The binder covers a surface of helices and loops on the calponin-homology domain of human leucine-rich repeat and calponin homology domain-containing protein 2. Aliphatic side chains and a histidine form the middle of this surface, flanked by proline-bearing loops.

The target sequence is LREEREQIRQLRNNLESRLKVILPDDIGAALMDGVVLCHLANHIRPRSVASIHVPSPAVPKLSMAKCRRNVENFLDACKKLGVSQERLCLPHHILEERGLVKVGVTVQALLELP

The starting design, a 66-residue minibinder, is SAEEIAEEDREGEREFLRKERRLQRKLRRVRAAGGADEQAASDAVYRAFDQALLLYYLFLRAKLAQ

In silico complex, binder last:
């Protein structure tokens, strides 16, 4: 749908402009491991996520458990920062790419915080 | 296995904390230098370090995708 594509484009634009990065073309895949989102929370308030699980040359692919941990830590940080429950997406919206529009709502809510 | 996944998680956390300890050494230098805006300077250091980690992650991800 045209509206859904626009909302996904806005999600990308919000992330790239705030974090001053260029994200890969597939935004769903780019967000799936939770790393970018955890960095957004830390940009809003430093140390909102205490540790972020990232790939390394020795372990180049994150396990699903690590991806899930990042995503859960991000959503917990959003709650602590004041994002209302009705605007919080669920972990599977990120991990399974089954609701990028809902991920966009959460990101927008986070960016609107005072 | 569950134990294998848990050990990988613990190792990732240790590496992240090592990076954070290096950041804390830099913050101690900022605080030792002092100034009226110590909290703002500290926040700026955290944000710069966090962005550097994000840029490295994006670089690594792009390199591993080739």
């Amino acid at each position: 749908l045209r509206e859904e594509r626009e909302q996904i484009r806005q999600l990308r634009n919000n992330l790239e402009s705030r974090l001053k990065v260029i994200l890969p073309d597939d935004i769903g895949a780019a967000l799936m491991d939770g790393v970018v989102l955890c960095h957004l929370a830390n940009h809003i308030r430093p140390r909102s996520v205490a540790s972020i699980h990232v790939p390394s040359p020795a372990v180049p692919k994150l396990s699903m458990a690590k991806c899930r941990r990042n995503v859960e830590n991000f959503l917990d940080a959003c709650k602590k920062l004041g994002v209302s429950q009705e605007r919080l997406c669920l972990p599977h919206h990120i991990l399974e790419e089954r609701g990028l529009v809902k991920v966009g709502v959460t990101v927008q809510a986070l960016l609107e915080l005072p | 296995s569950a134990e294998e996944i848990a050990e990988e998680d613990r190792e990732g956390e240790r590496e992240f904390l090592r990076k954070e300890r290096r950041l804390q050494r830099k913050l101690r230098r900022v605080r030792a230098a002092g100034g009226a805006d110590e909290q703002a300077a500290s926040d700026a250091v955290y944000r710069a370090f966090d962005q550097a980690l994000l840029l490295y992650y994006l670089f690594l991800r792009a390199k591993l995708a080739q």

Every structure here is predicted, and every statement about binding is inferred from those predictions, not measured.

The binder's second helix supplies most of the starting interface. Its Leu54 sits among target Leu19, Val21, Val36 and His39, while its earlier turns meet target Pro46 and Arg47 and its later turns follow the target loop from Pro55 to Pro60. Each variant is built on the running best, initially the starting design, and only changes that improve on it are carried forward.

Leu53 to Gln in the binder, compared with the running best, produces tighter predicted binding. Either side chain at this second-helix position only grazes target His39, and binder Leu60 loses its contact with target Ser56, so the contacts do not explain the gain. Gln53 is carried forward.

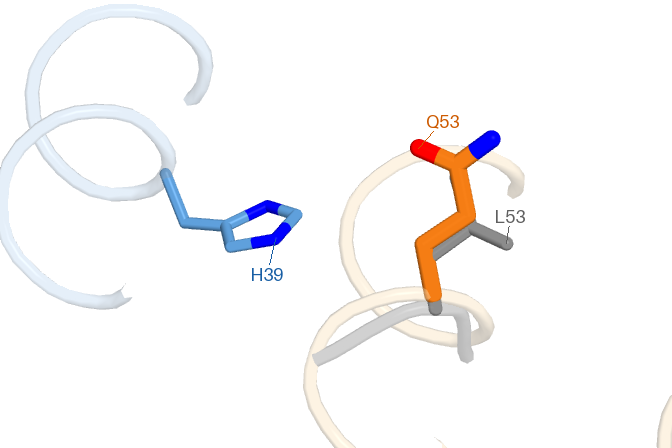
Leu53 to Gln beside target His39, with the old side chain in gray, the new one in orange and target residues in blue. Dashes in these pictures mark polar contacts in a single prediction; the discussion ignores those that don't recur across predictions.

After Gln53 to Thr and Leu54 to Gln, the binder is predicted to bind far more loosely. The variant cannot be placed reliably on the target, so its contacts are unknown. A polar amide would plausibly suit target Leu19 and Val21 less well than leucine does, but the two changes cannot be separated.

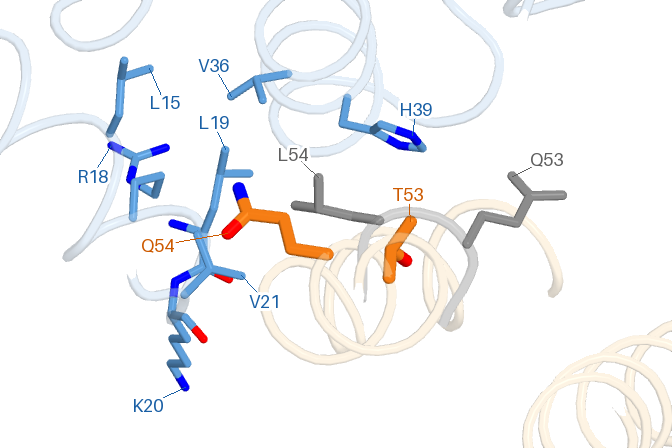
Gln53 to Thr and Leu54 to Gln, laid onto the earlier design's pose near target Leu19, Val21, Val36 and His39.

I would call Leu64 to Phe neutral for predicted binding. Both residues rest against target Pro60 from the end of the second helix, and the larger ring finds no additional partner.

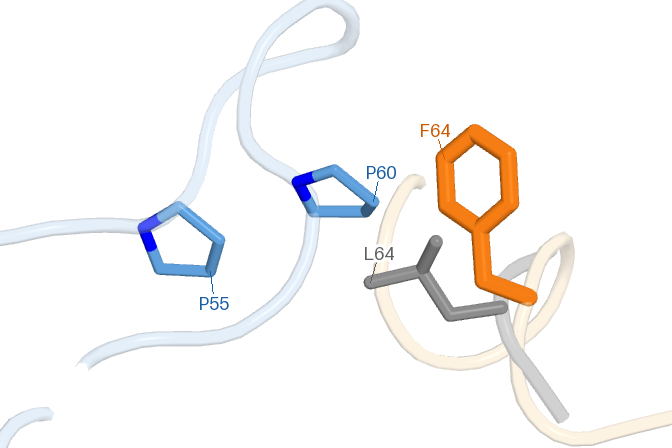
Leu64 to Phe, with target Pro55 and Pro60.

Leu54 to Phe, compared with the running best, produces much looser predicted binding. The ring keeps leucine's contacts with target Leu19, Val21 and His39 and also reaches Val36. Although some contacts form elsewhere, binder Arg47 and Gln51 lose their hydrogen bonds to the backbone of target Ile44 and Leu19, respectively, and binder Tyr46 leaves target Pro46. The ring may be too bulky to let the helix settle.

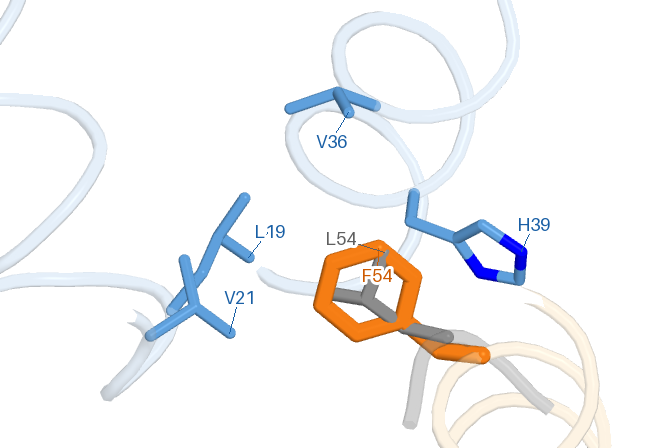
Leu54 to Phe among target Leu19, Val21, Val36 and His39.

After Lys63 to Leu, the binder is expected to bind more loosely. Neither residue, late in the second helix, touches the target consistently, and binder Leu60 regains its contact with target Ser56. The contacts leave this loss unexplained.

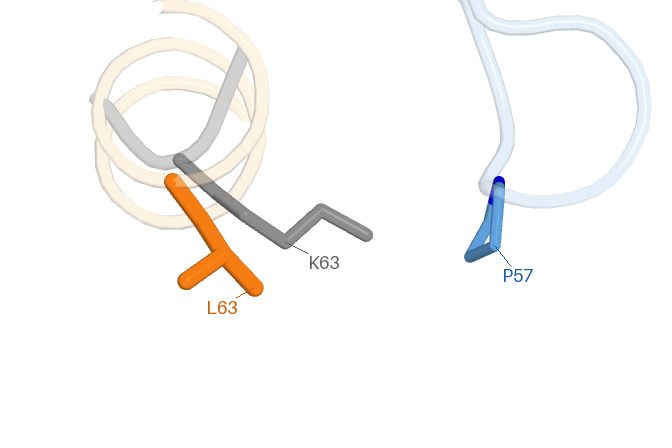
Lys63 to Leu, with target Pro57.

Together, Arg31 to Lys and Phe49 to Met count as a winner for predicted binding. Position 49, in the second helix, has no lasting target contact before or after. In the first helix, Arg31 has none either, whereas Lys31 lies near the like charge of target Arg47. Nothing here accounts for the gain, and neither change can be credited alone. Both are carried forward.

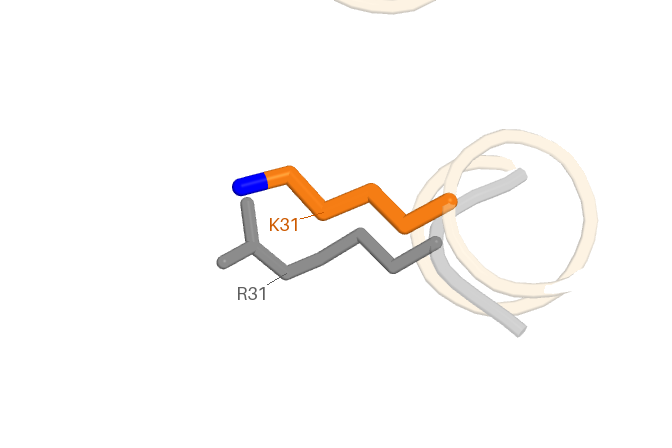
Arg31 to Lys, with no target residue close enough to be drawn.

Tyr46 to Trp, set against the running best, produces equivalent predicted binding. Both rings reach from the second helix to cover target Pro46 and Arg47, but tryptophan lacks tyrosine's hydrogen bond to that arginine. The bond may matter little, or its loss may be offset as binder Arg47 meets target His43 and binder Lys31 parts from target Arg47.

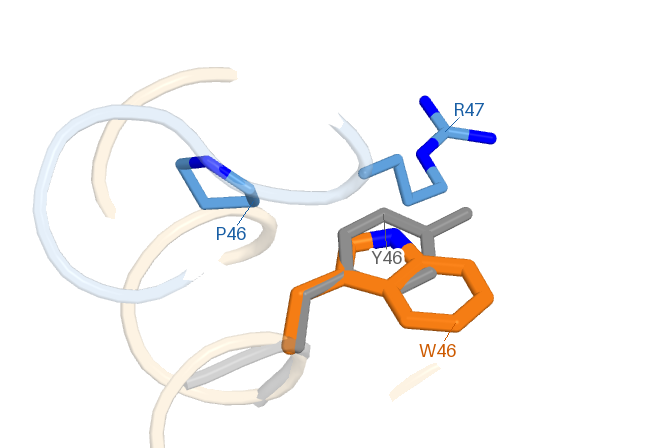
Tyr46 to Trp beside target Pro46 and Arg47.

After Asp9 to Ile, the binder is predicted to bind more tightly. The first-helix aspartate has no stable partner on the target, whereas isoleucine leans against target Pro57. A proline ring offers a nonpolar surface, so covering it with a branched hydrocarbon is a plausible source of the gain. Ile9 joins the running best.

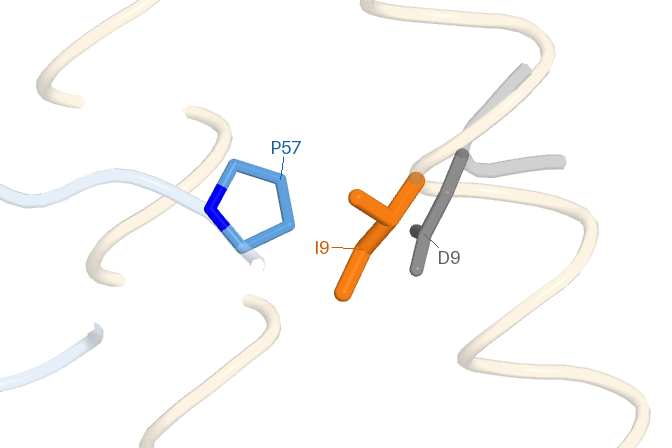
Asp9 to Ile beside target Pro57.

I would call the pairing of Ala36 to Gly and Arg61 to Thr neutral for predicted binding. Position 36, in the binder's loop, has no regular target contact in either form. Arg61, in the second helix, hydrogen-bonds to the backbone of target Ala29 and Ala30, while threonine merely brushes target Pro55. Those bonds appear dispensable, unless the glycine compensates for them.

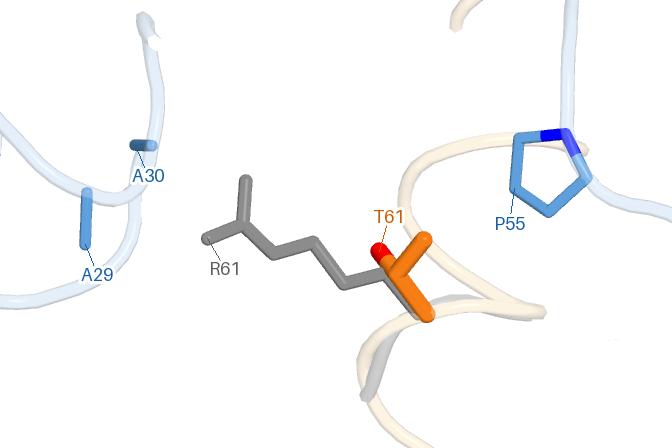
Arg61 to Thr, with target Ala29, Ala30 and Pro55.

Tyr57 to Asn with Leu60 to Phe, both in the second helix, produces looser predicted binding than the running best. Tyrosine hydrogen-bonds to target Asp33 and lies against Val35 and Pro55, a surface the shorter asparagine scarcely reaches. Phenylalanine adds target Pro55 and Pro60 to leucine's partners, Ser56 and Pro57, but binder Ile9 loses its contact with Pro57. Binder Arg61 also trades contacts at target Ala29 and Ala30 for a salt bridge to Asp33. Removing the tyrosine is a plausible cause, although neither change is isolated.

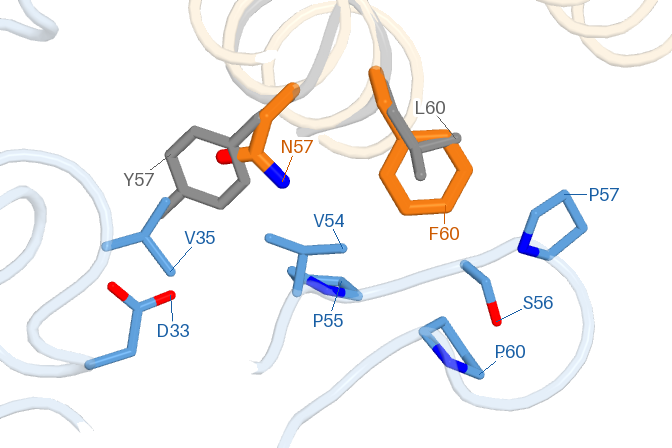
Tyr57 to Asn and Leu60 to Phe, with target Asp33, Val35, Pro55, Pro57 and Pro60.

After Asp50 to Tyr and Leu54 to Ile, the binder is expected to bind as before. Midway along the second helix, Asp50 hydrogen-bonds to target His39 and Asn42; tyrosine instead rests on target Asn42 and Pro46 and bonds to the backbone of target Arg47. Isoleucine loses target Leu19 but keeps Val21, Val36 and His39, suggesting that an aliphatic residue of leucine's size can serve, at least in this pairing.

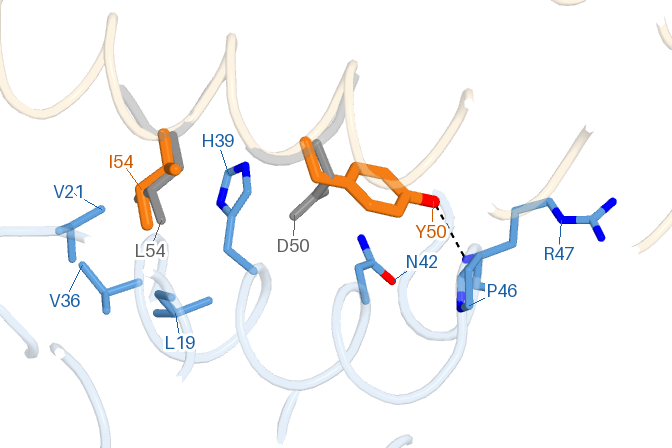
Asp50 to Tyr and Leu54 to Ile, with target Val21, Val36, His39, Asn42 and Pro46.

Leu54 to Ser counts as a loser for predicted binding. Serine retains only target His39, giving up Leu19, Val21 and Val36. It is probably too small and too polar to cover this hydrophobic patch.

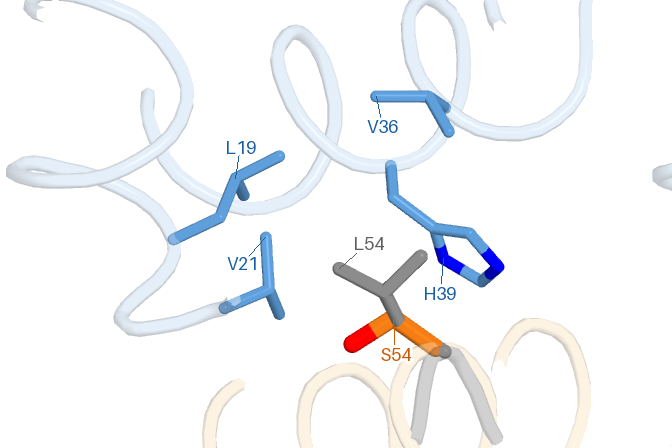
Leu54 to Ser among target Leu19, Val21, Val36 and His39.

Tyr46 to Gln with Tyr57 to Arg produces much looser predicted binding than the running best. Gln46 stays against target Pro46 but loses target Arg47. Arg57 leaves target Asp33, Val35 and Pro55 for His39 and Val54, hydrogen-bonding to the histidine. It is binder Arg61 that pairs with target Asp33, losing its bond to Ala29. Binder Ile9 also loses target Pro57, and binder Asp50 its bond to target Asn42, so the cost may reflect a broad disturbance of the interface.

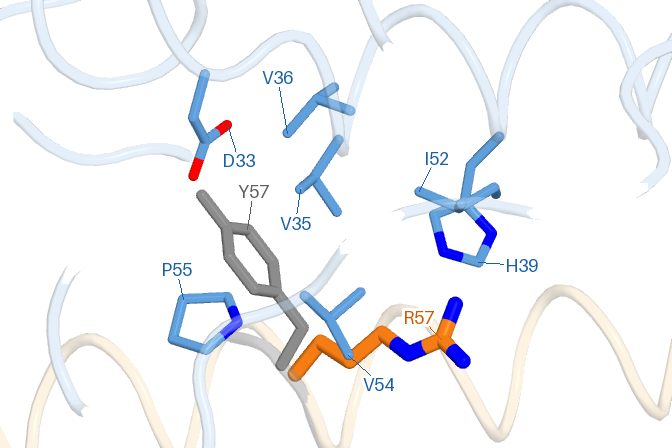
Tyr57 to Arg, with target Asp33, Val35, His39, Val54 and Pro55.

After Lys31 to Leu, the binder is predicted to bind as before. Leucine removes the positive charge near target Arg47 and forms no lasting contact of its own, which suggests that any repulsion there is weak.

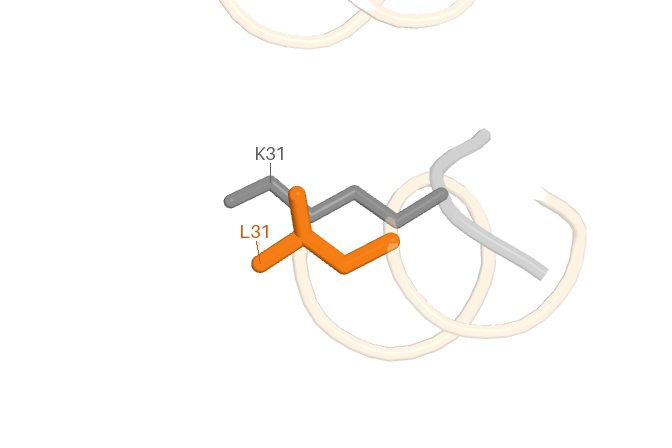
Lys31 to Leu, with no target residue near enough to be shown.

I would call Asp50 to Tyr, on its own, neutral for predicted binding. Aspartate's hydrogen bonds to target His39 and Asn42 give way to backbone-mediated bonds with target His39 and Arg47, and the ring lies against Asn42 and Pro46. One set of interactions seems to substitute for the other.

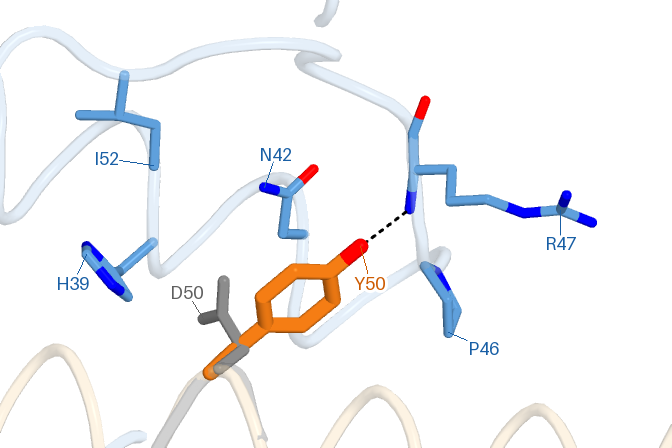
Asp50 to Tyr, with target His39, Asn42, Pro46 and Arg47.

Tyr46 to Gln alone, compared with the running best, produces equivalent predicted binding. Like tryptophan, glutamine here contacts target Pro46 and Arg47 without tyrosine's hydrogen bond. This points to Tyr57 to Arg, alone or in combination, as the source of the large loss when the two are paired.

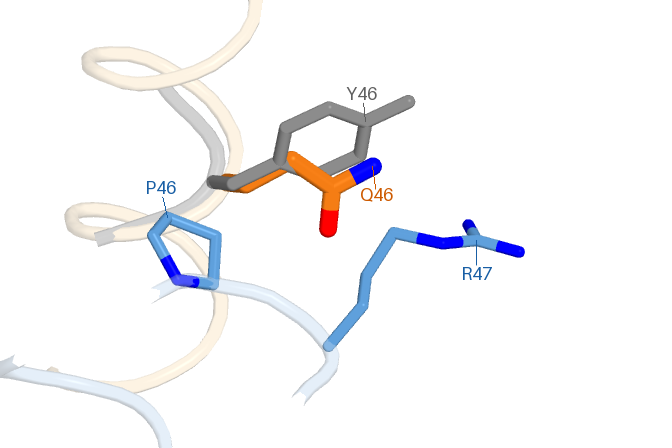
Tyr46 to Gln beside target Pro46 and Arg47.

After Arg61 to Pro, the binder is expected to bind more loosely. The bonds to target Ala29 and Ala30 disappear, binder Ile9 leaves target Pro57, and binder Leu64 leaves target Pro60. Because the threonine variant loses the same bonds without penalty, the likelier cause is that proline, which lacks a backbone amide hydrogen, distorts the end of the helix.

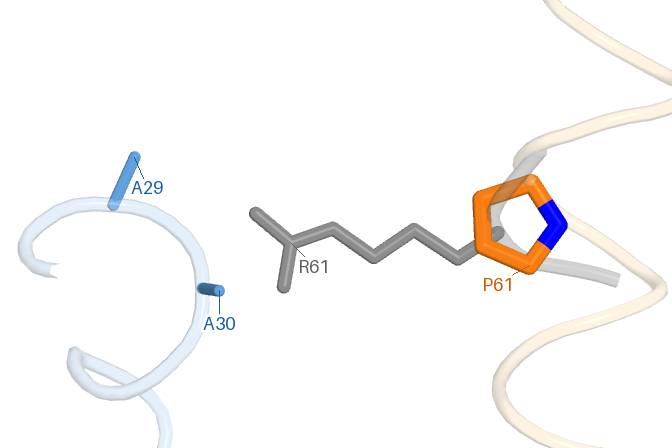
Arg61 to Pro, with target Ala29 and Ala30.

Leu64 to Ile counts as neutral for predicted binding. Isoleucine meets target Pro60 just as leucine and phenylalanine do, so this edge of the interface appears to accept varied hydrophobic shapes.

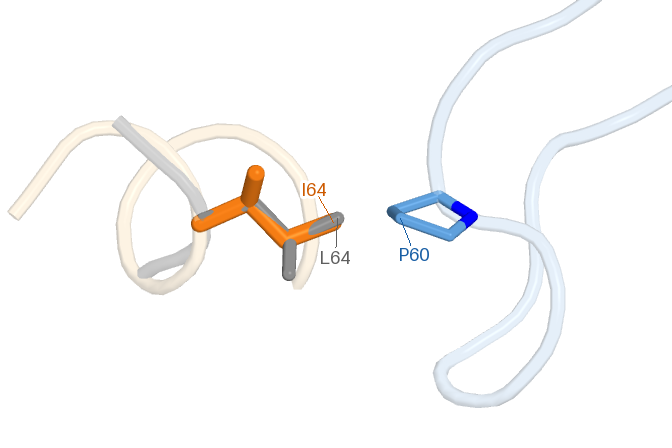
Leu64 to Ile beside target Pro60.

Leu17 to Arg with Tyr56 to Phe produces predicted binding equivalent to that of the running best. Position 17, in the first helix, has no consistent target contact in either form. In the second helix, Phe56 settles against target Pro57, which tyrosine only skims, while binder Glu13 and Leu60 gain contacts with target Pro57 and Pro55, respectively. Further coverage may add little to a loop already held by binder Ile9 and Leu60.

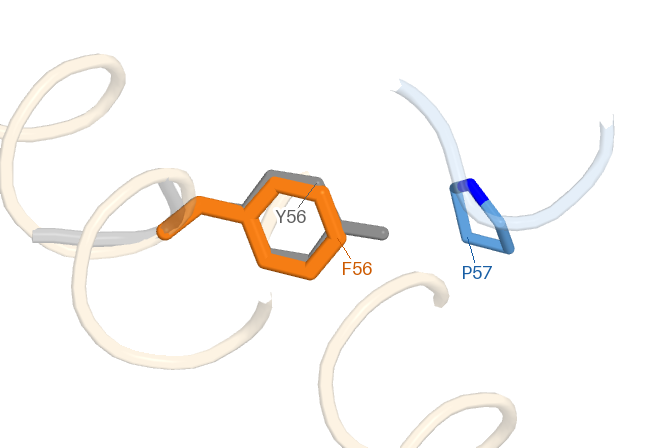
Tyr56 to Phe beside target Pro57.

The best design overall carries Asp9 to Ile, Arg31 to Lys, Phe49 to Met and Leu53 to Gln. It is predicted to bind far better than the starting design, and its interface is modelled with confidence.

Its sequence is SAEEIAEEIREGEREFLRKERRLQRKLRRVKAAGGADEQAASDAVYRAMDQAQLLYYLFLRAKLAQ

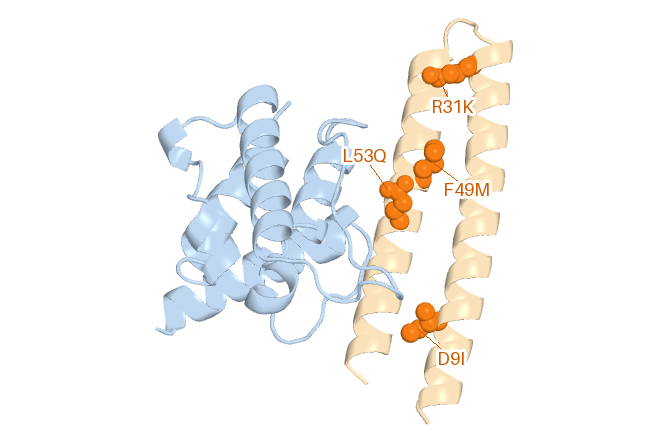
The whole final complex, with the target in pale blue, the binder in pale orange and the side chains that differ from the start as orange spheres.

Against this target, the predictions favor a helix with a leucine-sized aliphatic residue at binder position 54, facing target Leu19, Val21, Val36 and His39. They also favor tyrosine at binder position 57, spanning target Asp33, Val35 and Pro55, although that evidence comes from paired changes. Isoleucine at binder position 9 helps, apparently by covering target Pro57, while binder Gln53 and the Lys31 and Met49 pair are preferred for reasons the contacts do not reveal. Binder positions 46, 50 and 61 tolerate quite different side chains, and position 64 accepts each hydrophobic residue tried. The predictions disfavor an aromatic or polar residue at binder position 54, proline at 61, leucine in place of Lys63 and, with less certainty, asparagine or arginine at 57.